Fitting an antibody to the helical face of a DUF721 protein

This site on a DUF721 domain-containing protein from Acidobacteriota mixes charged and oily chemistry. Arginines and glutamates lie among a tryptophan and small nonpolar residues, so a binder must cover greasy surface without burying charges unpaired.

Target: MPAALMELLRTTPLSVGKVGFAWRAVVGPAIERATSVKLEGDMLIVETTSPQWANEIRRSSATILMRLESFLGKDVVKSITVRRHHR

Starting antibody Fv: VH: EVKLVESGGGLVQPGGSLTLSCATSGFTYDFYLMYWVRQTPEKRLEWVAYIIVFTGSTYYSDAVKGRFTISRDNAKNTLFLQMSRLKSEDTAVYYCARDGELGLDYWGQGTSVTVSS VL: DVVMTQTPLSLPVSLGDQASISCRSSQSYLDTKGKNLLHWYLQKPGQSPKLLIYKVSNRVSGVPDRFSGSGSGTDFTLKISRVEAEDLGVYFCSQERLDPRLTFGGGTKLEIK

Predicted starting complex, target first:
């Protein structure tokens, strides 16, 4: 991702689309298509029906948060909570 | 530009071992799922293994589970497939491929593995 | 795993003919946007497979509009309206599960009569 594009994203107003774009850019297309995300305050809610992806995301939360900071800036996302939809 | 280059194929005897390599360049390697997919002499395509490069987690088809190991060297952007206890059924052209937004959007040229006495 | 069944296995044609290839899956998988993760690949002689159509009906950039994909659920079709020599090769459908296992059809060889 070009550094100029990342800086532009960091400085634009926060939106549902911006959070979704950052999520895909951080976790890649396979995880993105199996999940949905919503930012509530500074907590990113990640929902999936896949136990595999839930576990992978939980294990990788620190790395994901660091990478999200590159797109969204400091203090936008401070935590990630993974919720599994239905069994 | 995105490039995937497989190497390490050859002729081995049943029960033997072989390690394949896939050199990658031109993309952010750790954001993708990376696959090994093989094509049998009958031209059927079968997924073999994939790795979530981001987390290091590995997954295998039932045909190879316990015998093959997929791994990576992130410093060199290189994917490996260590194959052991090879059987004649493992004879195939082995491709590495990237799981992109549009399916497997980039494939290497393949490396041929023949398991024969 | 999902079983993908392609028919026919061999499709002899004359240049200029219409060709139709069927792909059936034992299960249907959708992404979070409700799209089937069904893709078509073409493998020309001596080459690796290349992505042709993604998510049922979307042509990859550079793929001629004589190629069209359709279907839903478990039944999918690839059509070529006027076959050209460059279209010859083996066509594979594939379906991706959300726990990203790939299943491929057995292939359909498009060849000259």
């Amino acid at each position: 991702m070009p550094a100029a594009l990342m800086e532009l994203l960091r400085t634009t107003p926060l939106s549902v689309g911006k959070v979704g774009f950052a999520w895909r850019a951080v976790v890649g297309p396979a995880i993105e298509r199996a999940t949905s995300v919503k930012l509530e305050g500074d907590m990113l809610i990640v929902e999936t029906t896949s136990p595999q992806w839930a576990n992978e995301i939980r294990r990788s939360s620190a790395t994901i948060l660091m990478r999200l900071e590159s797109f969204l800036g400091k203090d936008v996302v401070k935590s990630i909570t993974v919720r599994r939809h239905h069994r | 530009e995105v490039k995937l280059v497989e190497s390490g194929g050859g002729l081995v005897q049943p029960g033997g071992s072989l390690t394949l390599s896939c050199a990658t360049s031109g993309f952010t390697y750790d954001f993708y799922l990376m696959y090994w997919v093989r094509q049998t002499p009958e031209k059927r395509l079968e997924w073999v293994a994939y790795i979530i490069v981001f987390t290091g987690s590995t997954y295998y088809s039932d045909a190879v589970k316990g015998r093959f190991t997929i791994s990576r060297d992130n410093a060199k952007n290189t994917l490996f497939l260590q194959m052991s206890r090879l059987k004649s059924e493992d004879t195939a052209v082995y491709y590495c491929a990237r799981d992109g937004e549009l399916g497997l959007d980039y494939w290497g040229q393949g490396t041929s593995v023949t398991v024969s006495s | 795993d999902v079983v993908m069944t392609q028919t026919p296995l061999s499709l002899p044609v004359s240049l200029g003919d219409q060709a139709s290839i069927s792909c059936r899956s034992s299960q249907s998988y959708l992404d979070t946007k409700g799209k089937n993760l069904l893709h078509w690949y073409l493998q020309k002689p001596g080459q690796s497979p290349k992505l042709l159509i993604y998510k049922v009906s979307n042509r990859v950039s550079g793929v001629p509009d004589r190629f069209s994909g359709s279907g839903s659920g478990t039944d999918f079709t690839l059509k070529i309206s006027r076959v050209e020599a460059e279209d010859l090769g083996v066509y594979f459908c594939s379906q991706e599960r959300l726990d990203p296992r790939l299943t491929f059809g057995g292939g359909t060889k498009l060849e000259i009569k």

All structures and binding outcomes here are computed, and none has been measured. Numbering is sequential along each chain. Binder residues carry VH or VL, and unlabelled residues belong to the target. Each candidate is compared with the baseline, the best design so far.

The first candidate is VH I52V/VL D99N/VL P100A. VH I52 in CDR-H2 lies against W53 and E56, while in CDR-L3 VL D99 touches Q52 and VL P100 touches W53. Predicted binding is stronger, and this becomes the baseline. The valine keeps W53, the asparagine adds a backbone hydrogen bond to Q52, and the alanine only grazes W53. Smaller side chains may let neighbours settle, since VH Y50 now reaches W53 and VH F54 reaches V27.

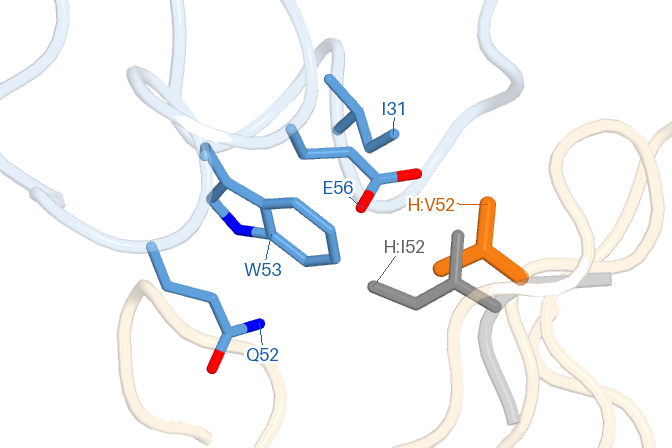
VH I52V beside Q52, W53 and E56, with the old side chain gray, the new one orange and target residues blue. The close-ups each come from a single predicted structure, whose polar contacts are dashed; the text follows the consensus of the predictions, so the two can differ.

VH V52I/VH E101D/VL N99D reverses two of those mutations and shortens VH E101 in CDR-H3, which pairs with R24 and touches P29. Predicted affinity is about unchanged, so the baseline stays. The isoleucine regains E56, VL D99 holds Q52, and VH D101 keeps the salt bridge while losing P29. These close substitutions appear tolerated together.

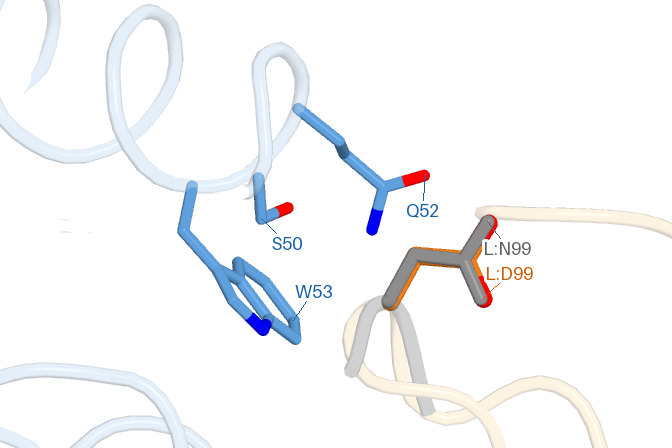
VL N99D near S50, Q52 and W53.

VH V52W/VH D99W replaces the valine on W53 and a CDR-H3 aspartate paired with R33. The result is a poorer predicted binder. VH W52 spreads over V27, I31, W53 and E56, and VH W99 rests on A30. The added surface probably fails to repay the lost salt bridge and the loss of V27 from VH F54.

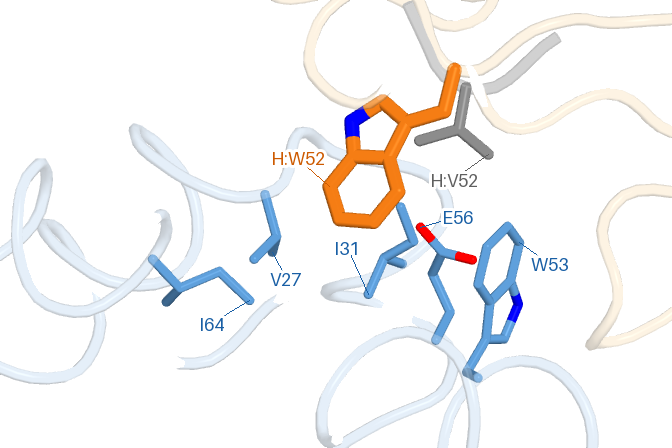
VH V52W among V27, I31, W53 and E56.

In VH T28V/VH F54Y/VH G100A, the original threonine brushes M1, the phenylalanine sits against V27, I64 and R67, and the glycine backbone hydrogen-bonds to R33. Predicted binding is weaker. The valine has no lasting contact, the tyrosine retains only V27, and the alanine loses the R33 bond. Either the added hydroxyl or the added methyl could disturb a close fit.

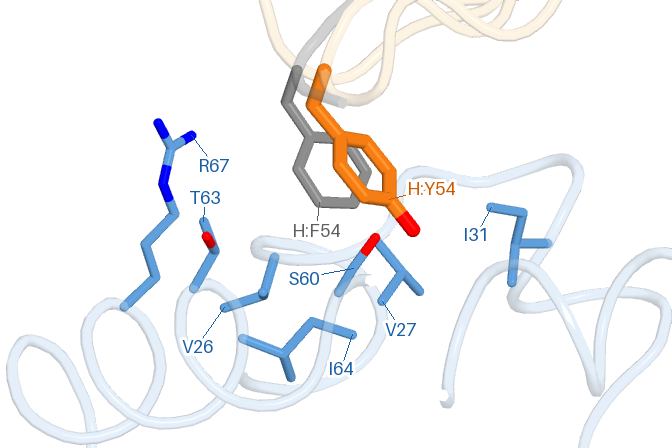
VH F54Y near V27, I64 and R67.

VH F31E/VH F54V/VL T32Q again changes VH F54, along with a CDR-H1 ring covering A25, G28 and P29 and a CDR-L1 threonine lying along R33 to T35. Predicted affinity is lower. VH E31 turns to M1, VH V54 touches only R67, and VL Q32 loses the hydrogen bond to T35. Uncovering the nonpolar patches is a likely cost.

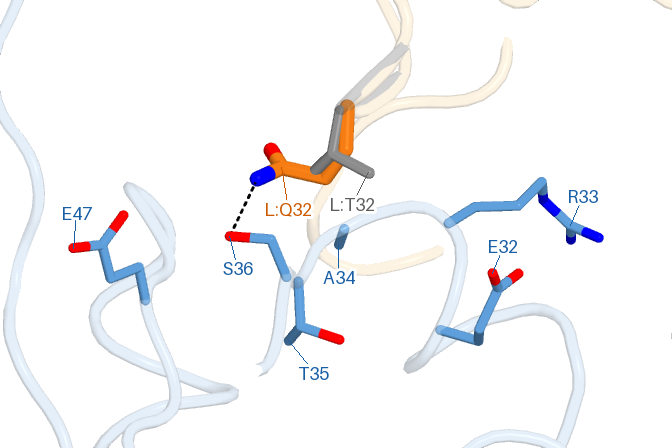
VL T32Q beside R33, A34 and T35.

VH V52T/VH F54Y/VL N99D adds hydroxyls to the residues on W53 and I64, and charge beside Q52. It is expected to be a weaker binder. Yet the threonine hydrogen-bonds to E56, the tyrosine bonds to the V26 backbone, and the aspartate keeps its Q52 bond. New hydrogen bonds may barely repay the water they displace, and VH F31 also leaves G28 and P29.

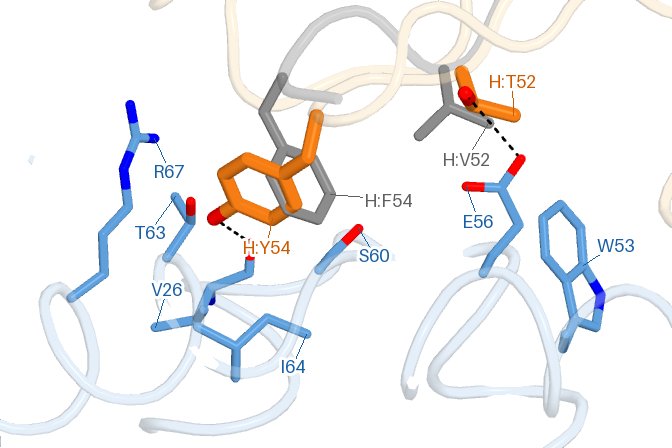
VH F54Y and VH V52T near V26, W53, E56 and I64.

Next comes VH Y50W/VH E101D/VL A100I. VH Y50 hydrogen-bonds to Q52 and leans on W53, VH E101 pairs with R24, and VL A100 skims W53. Predicted binding is far weaker, with no reliable bound arrangement to inspect. VH E101D was tolerated earlier, so suspicion falls on the two changes beside W53.

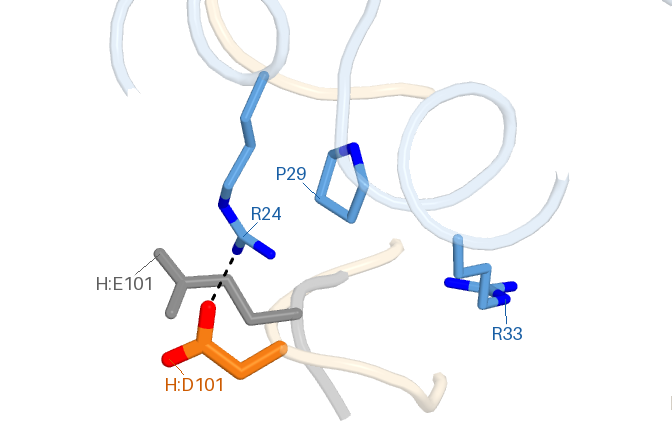
VH E101D with R24, P29 and R33.

VH D99E/VL D31F alters two aspartates at R33, the first forming a salt bridge and the second simply touching it. Predicted affinity holds about level, and the baseline stays. The glutamate preserves the bridge and the phenylalanine covers R33 and A34. VL T32 loses its backbone pairing with R33, perhaps cancelling any gain.

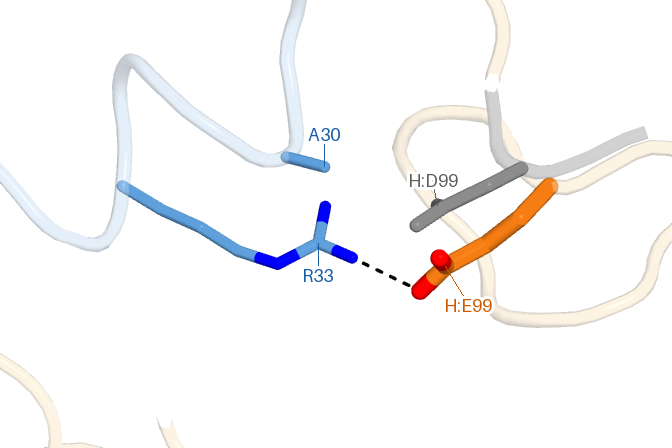
VH D99E beside A30 and R33.

VH F31L/VH F54Y/VL L98M changes the rings on P29 and I64, plus a CDR-L3 leucine that touches A34 and bonds to W53 through its backbone. This is a poorer predicted binder. The methionine preserves both interactions, but VH L31 makes only glancing contacts and the tyrosine keeps just R67. Looser nonpolar packing is the likely cause.

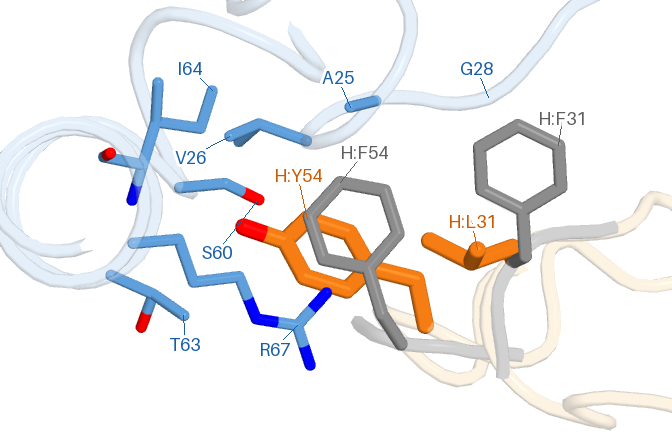
VH F54Y and VH F31L near A25, G28, I64 and R67.

VH Y50N/VH V52T puts small polar groups in place of two residues against W53, one also bonded to Q52. Predicted affinity is much lower, and no dependable complex emerges. VH V52T still allowed one earlier, which suggests that the tyrosine matters, though it is never changed alone.

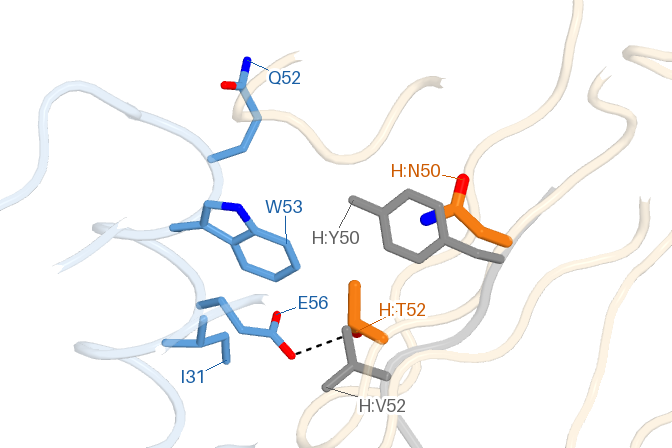
VH V52T and VH Y50N near Q52, W53 and E56.

VH Y59S/VH G100P/VL L98V replaces a tyrosine contacting Q52 and E56, the glycine bonded to R33, and the leucine on A34. It is expected to be a far weaker binder, and its placement is too uncertain to read. Serine has less reach, and proline restricts the backbone and lacks an amide hydrogen, but the cause stays unresolved.

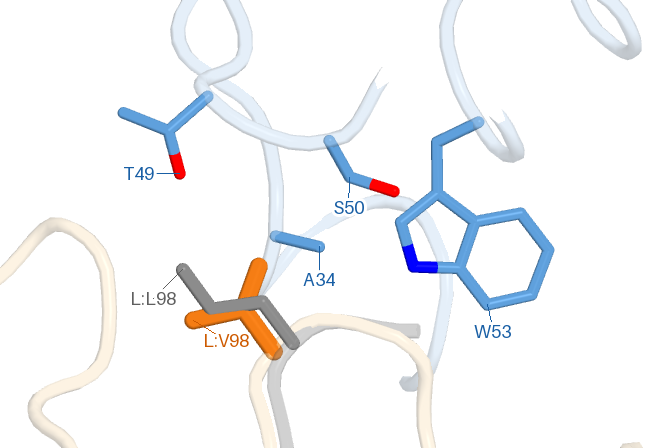
VL L98V near A34, S50 and W53.

VH D30A/VH L33V/VL E96T removes acids paired with R67 and R33, respectively, and trims a leucine touching A30 and W53. Predicted binding is weaker. Both salt bridges disappear, and the valine reaches only A30. Lost charge pairing and thinner cover on W53 could each contribute.

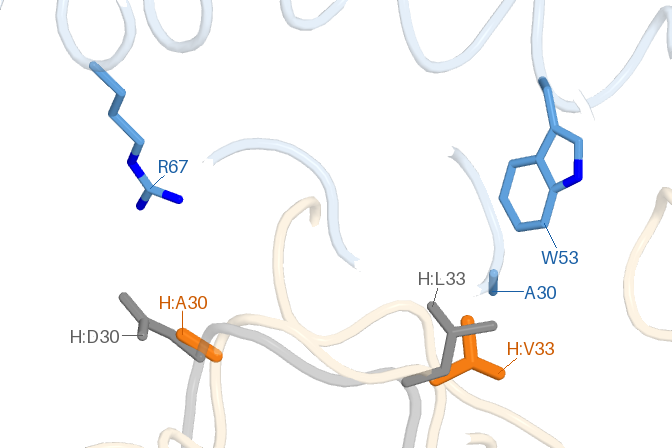
VH L33V and VH D30A with A30, W53 and R67.

VH D99W/VL L98N/VL A100F changes an acid paired with R33, the leucine on A34 and the alanine next to W53. Predicted affinity drops sharply. VL F100 contacts A30, R33, A34 and W53, but the tryptophan hardly engages and the asparagine finds no steady partner. VH F31 and VH Y50 also lose packing, suggesting that the bulk unseats the interface.

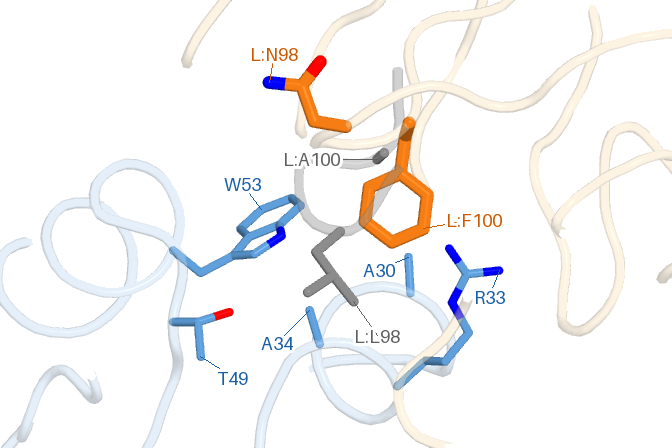
VL A100F and VL L98N near A30, R33, A34 and W53.

VL E96S/VL A100S replaces another R33 salt-bridge partner and the alanine skimming W53. Predicted binding is much the same, so the baseline stays. Both serines touch the target only lightly. This bridge seems dispensable, pointing to VH D30A or VH L33V as the costlier part of the candidate containing VL E96T.

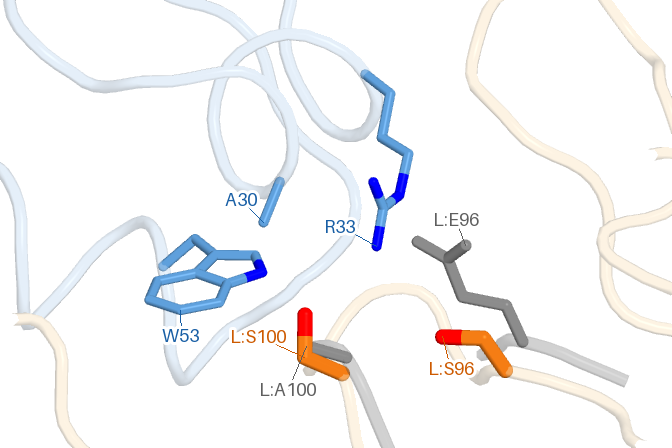
VL A100S and VL E96S near A30, R33 and W53.

VH Y32G/VL L37E changes a CDR-H1 tyrosine with no persistent contact and a CDR-L1 leucine at the edge of R33. This is a better predicted binder and becomes the baseline. VL E37 forms a salt bridge with R33, the glycine lies lightly by G28 and P29, and VL L98 and VL N99 shift to S50. The new charge pair is a plausible reason, although removing the ring may also help.

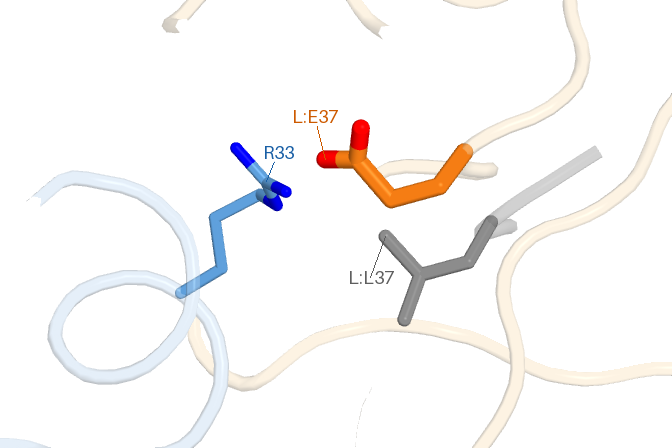
VL L37E beside R33.

In VH T55S/VH D99E/VL T32S, the original VH threonine hydrogen-bonds to E56, the aspartate pairs with R33, and the VL threonine bonds to the R33 and T35 backbone. Predicted affinity is higher, and all three mutations enter the baseline. Both serines keep those hydrogen bonds. The longer glutamate holds R33 and also bonds to the A30 backbone, which may help, though VH D99E brought no net gain alongside VL D31F.

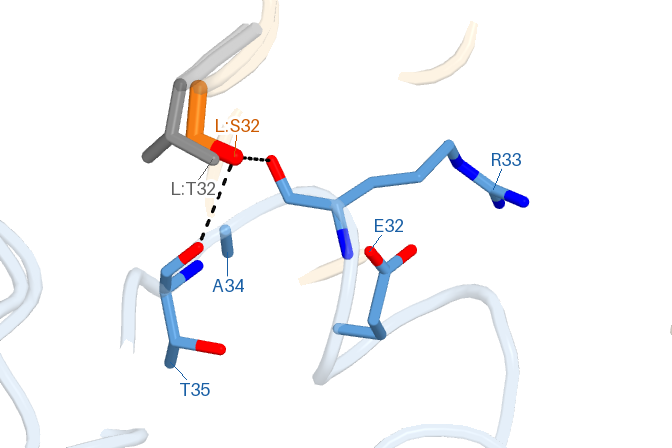
VL T32S along R33, A34 and T35.

VH F54R/VH G100S/VL D31W replaces the ring now on V27, S60 and I64, a glycine grazing P29 and R33, and the aspartate against R33. Predicted binding is much weaker. The arginine sits close to R67, where repulsion probably compounds the lost packing. VH S100 adds little, and VL W31 covers R33 and A34 while VL S32 loses its bonds to R33.

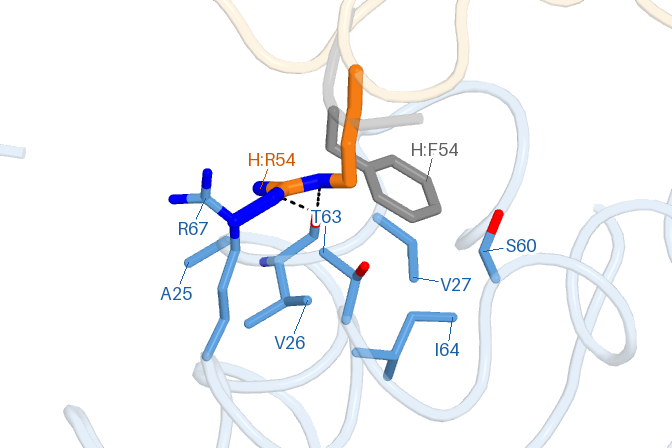
VH F54R near V27, S60, I64 and R67.

The best design carries VH Y32G/I52V/T55S/D99E and VL T32S/L37E/D99N/P100A. It is a far better predicted binder than the start, with a confidently modelled interface.

Final Fv: VH: EVKLVESGGGLVQPGGSLTLSCATSGFTYDFGLMYWVRQTPEKRLEWVAYIVVFSGSTYYSDAVKGRFTISRDNAKNTLFLQMSRLKSEDTAVYYCAREGELGLDYWGQGTSVTVSS VL: DVVMTQTPLSLPVSLGDQASISCRSSQSYLDSKGKNELHWYLQKPGQSPKLLIYKVSNRVSGVPDRFSGSGSGTDFTLKISRVEAEDLGVYFCSQERLNARLTFGGGTKLEIK

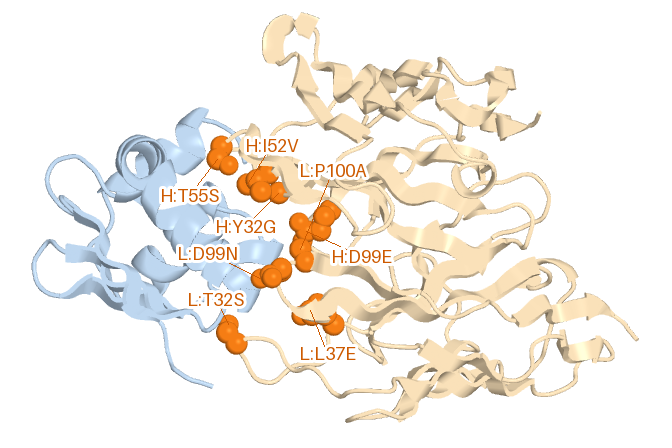
The final complex, with the target pale blue, the binder pale orange and side chains that differ from the start as orange spheres.

Because the mutations come in groups, individual preferences remain inferences. The predictions favor acids facing the target's arginines: VH E99 and VL E37 at R33, VH D30 at R67, and glutamate or aspartate at VH 101 for R24. VL E96 appears optional. They favor phenylalanine at VH 31 over G28 and P29 and at VH 54 against V27 and I64, with VH Y50 and a modest aliphatic residue at VH 52 on W53, and VH L33 on A30.

Polar contacts suit the rest: hydroxyls at VH 55, 57 and 59 for E56, VL S32 along the R33 to T35 backbone, VL N99 by S50 and Q52, and VL K33 opposite E32. The predictions favor keeping VH G100 and a small residue at VL 100, and avoiding positive charge near R67, tyrosine at VH 54, and tryptophan at VH 50, 52 or 99.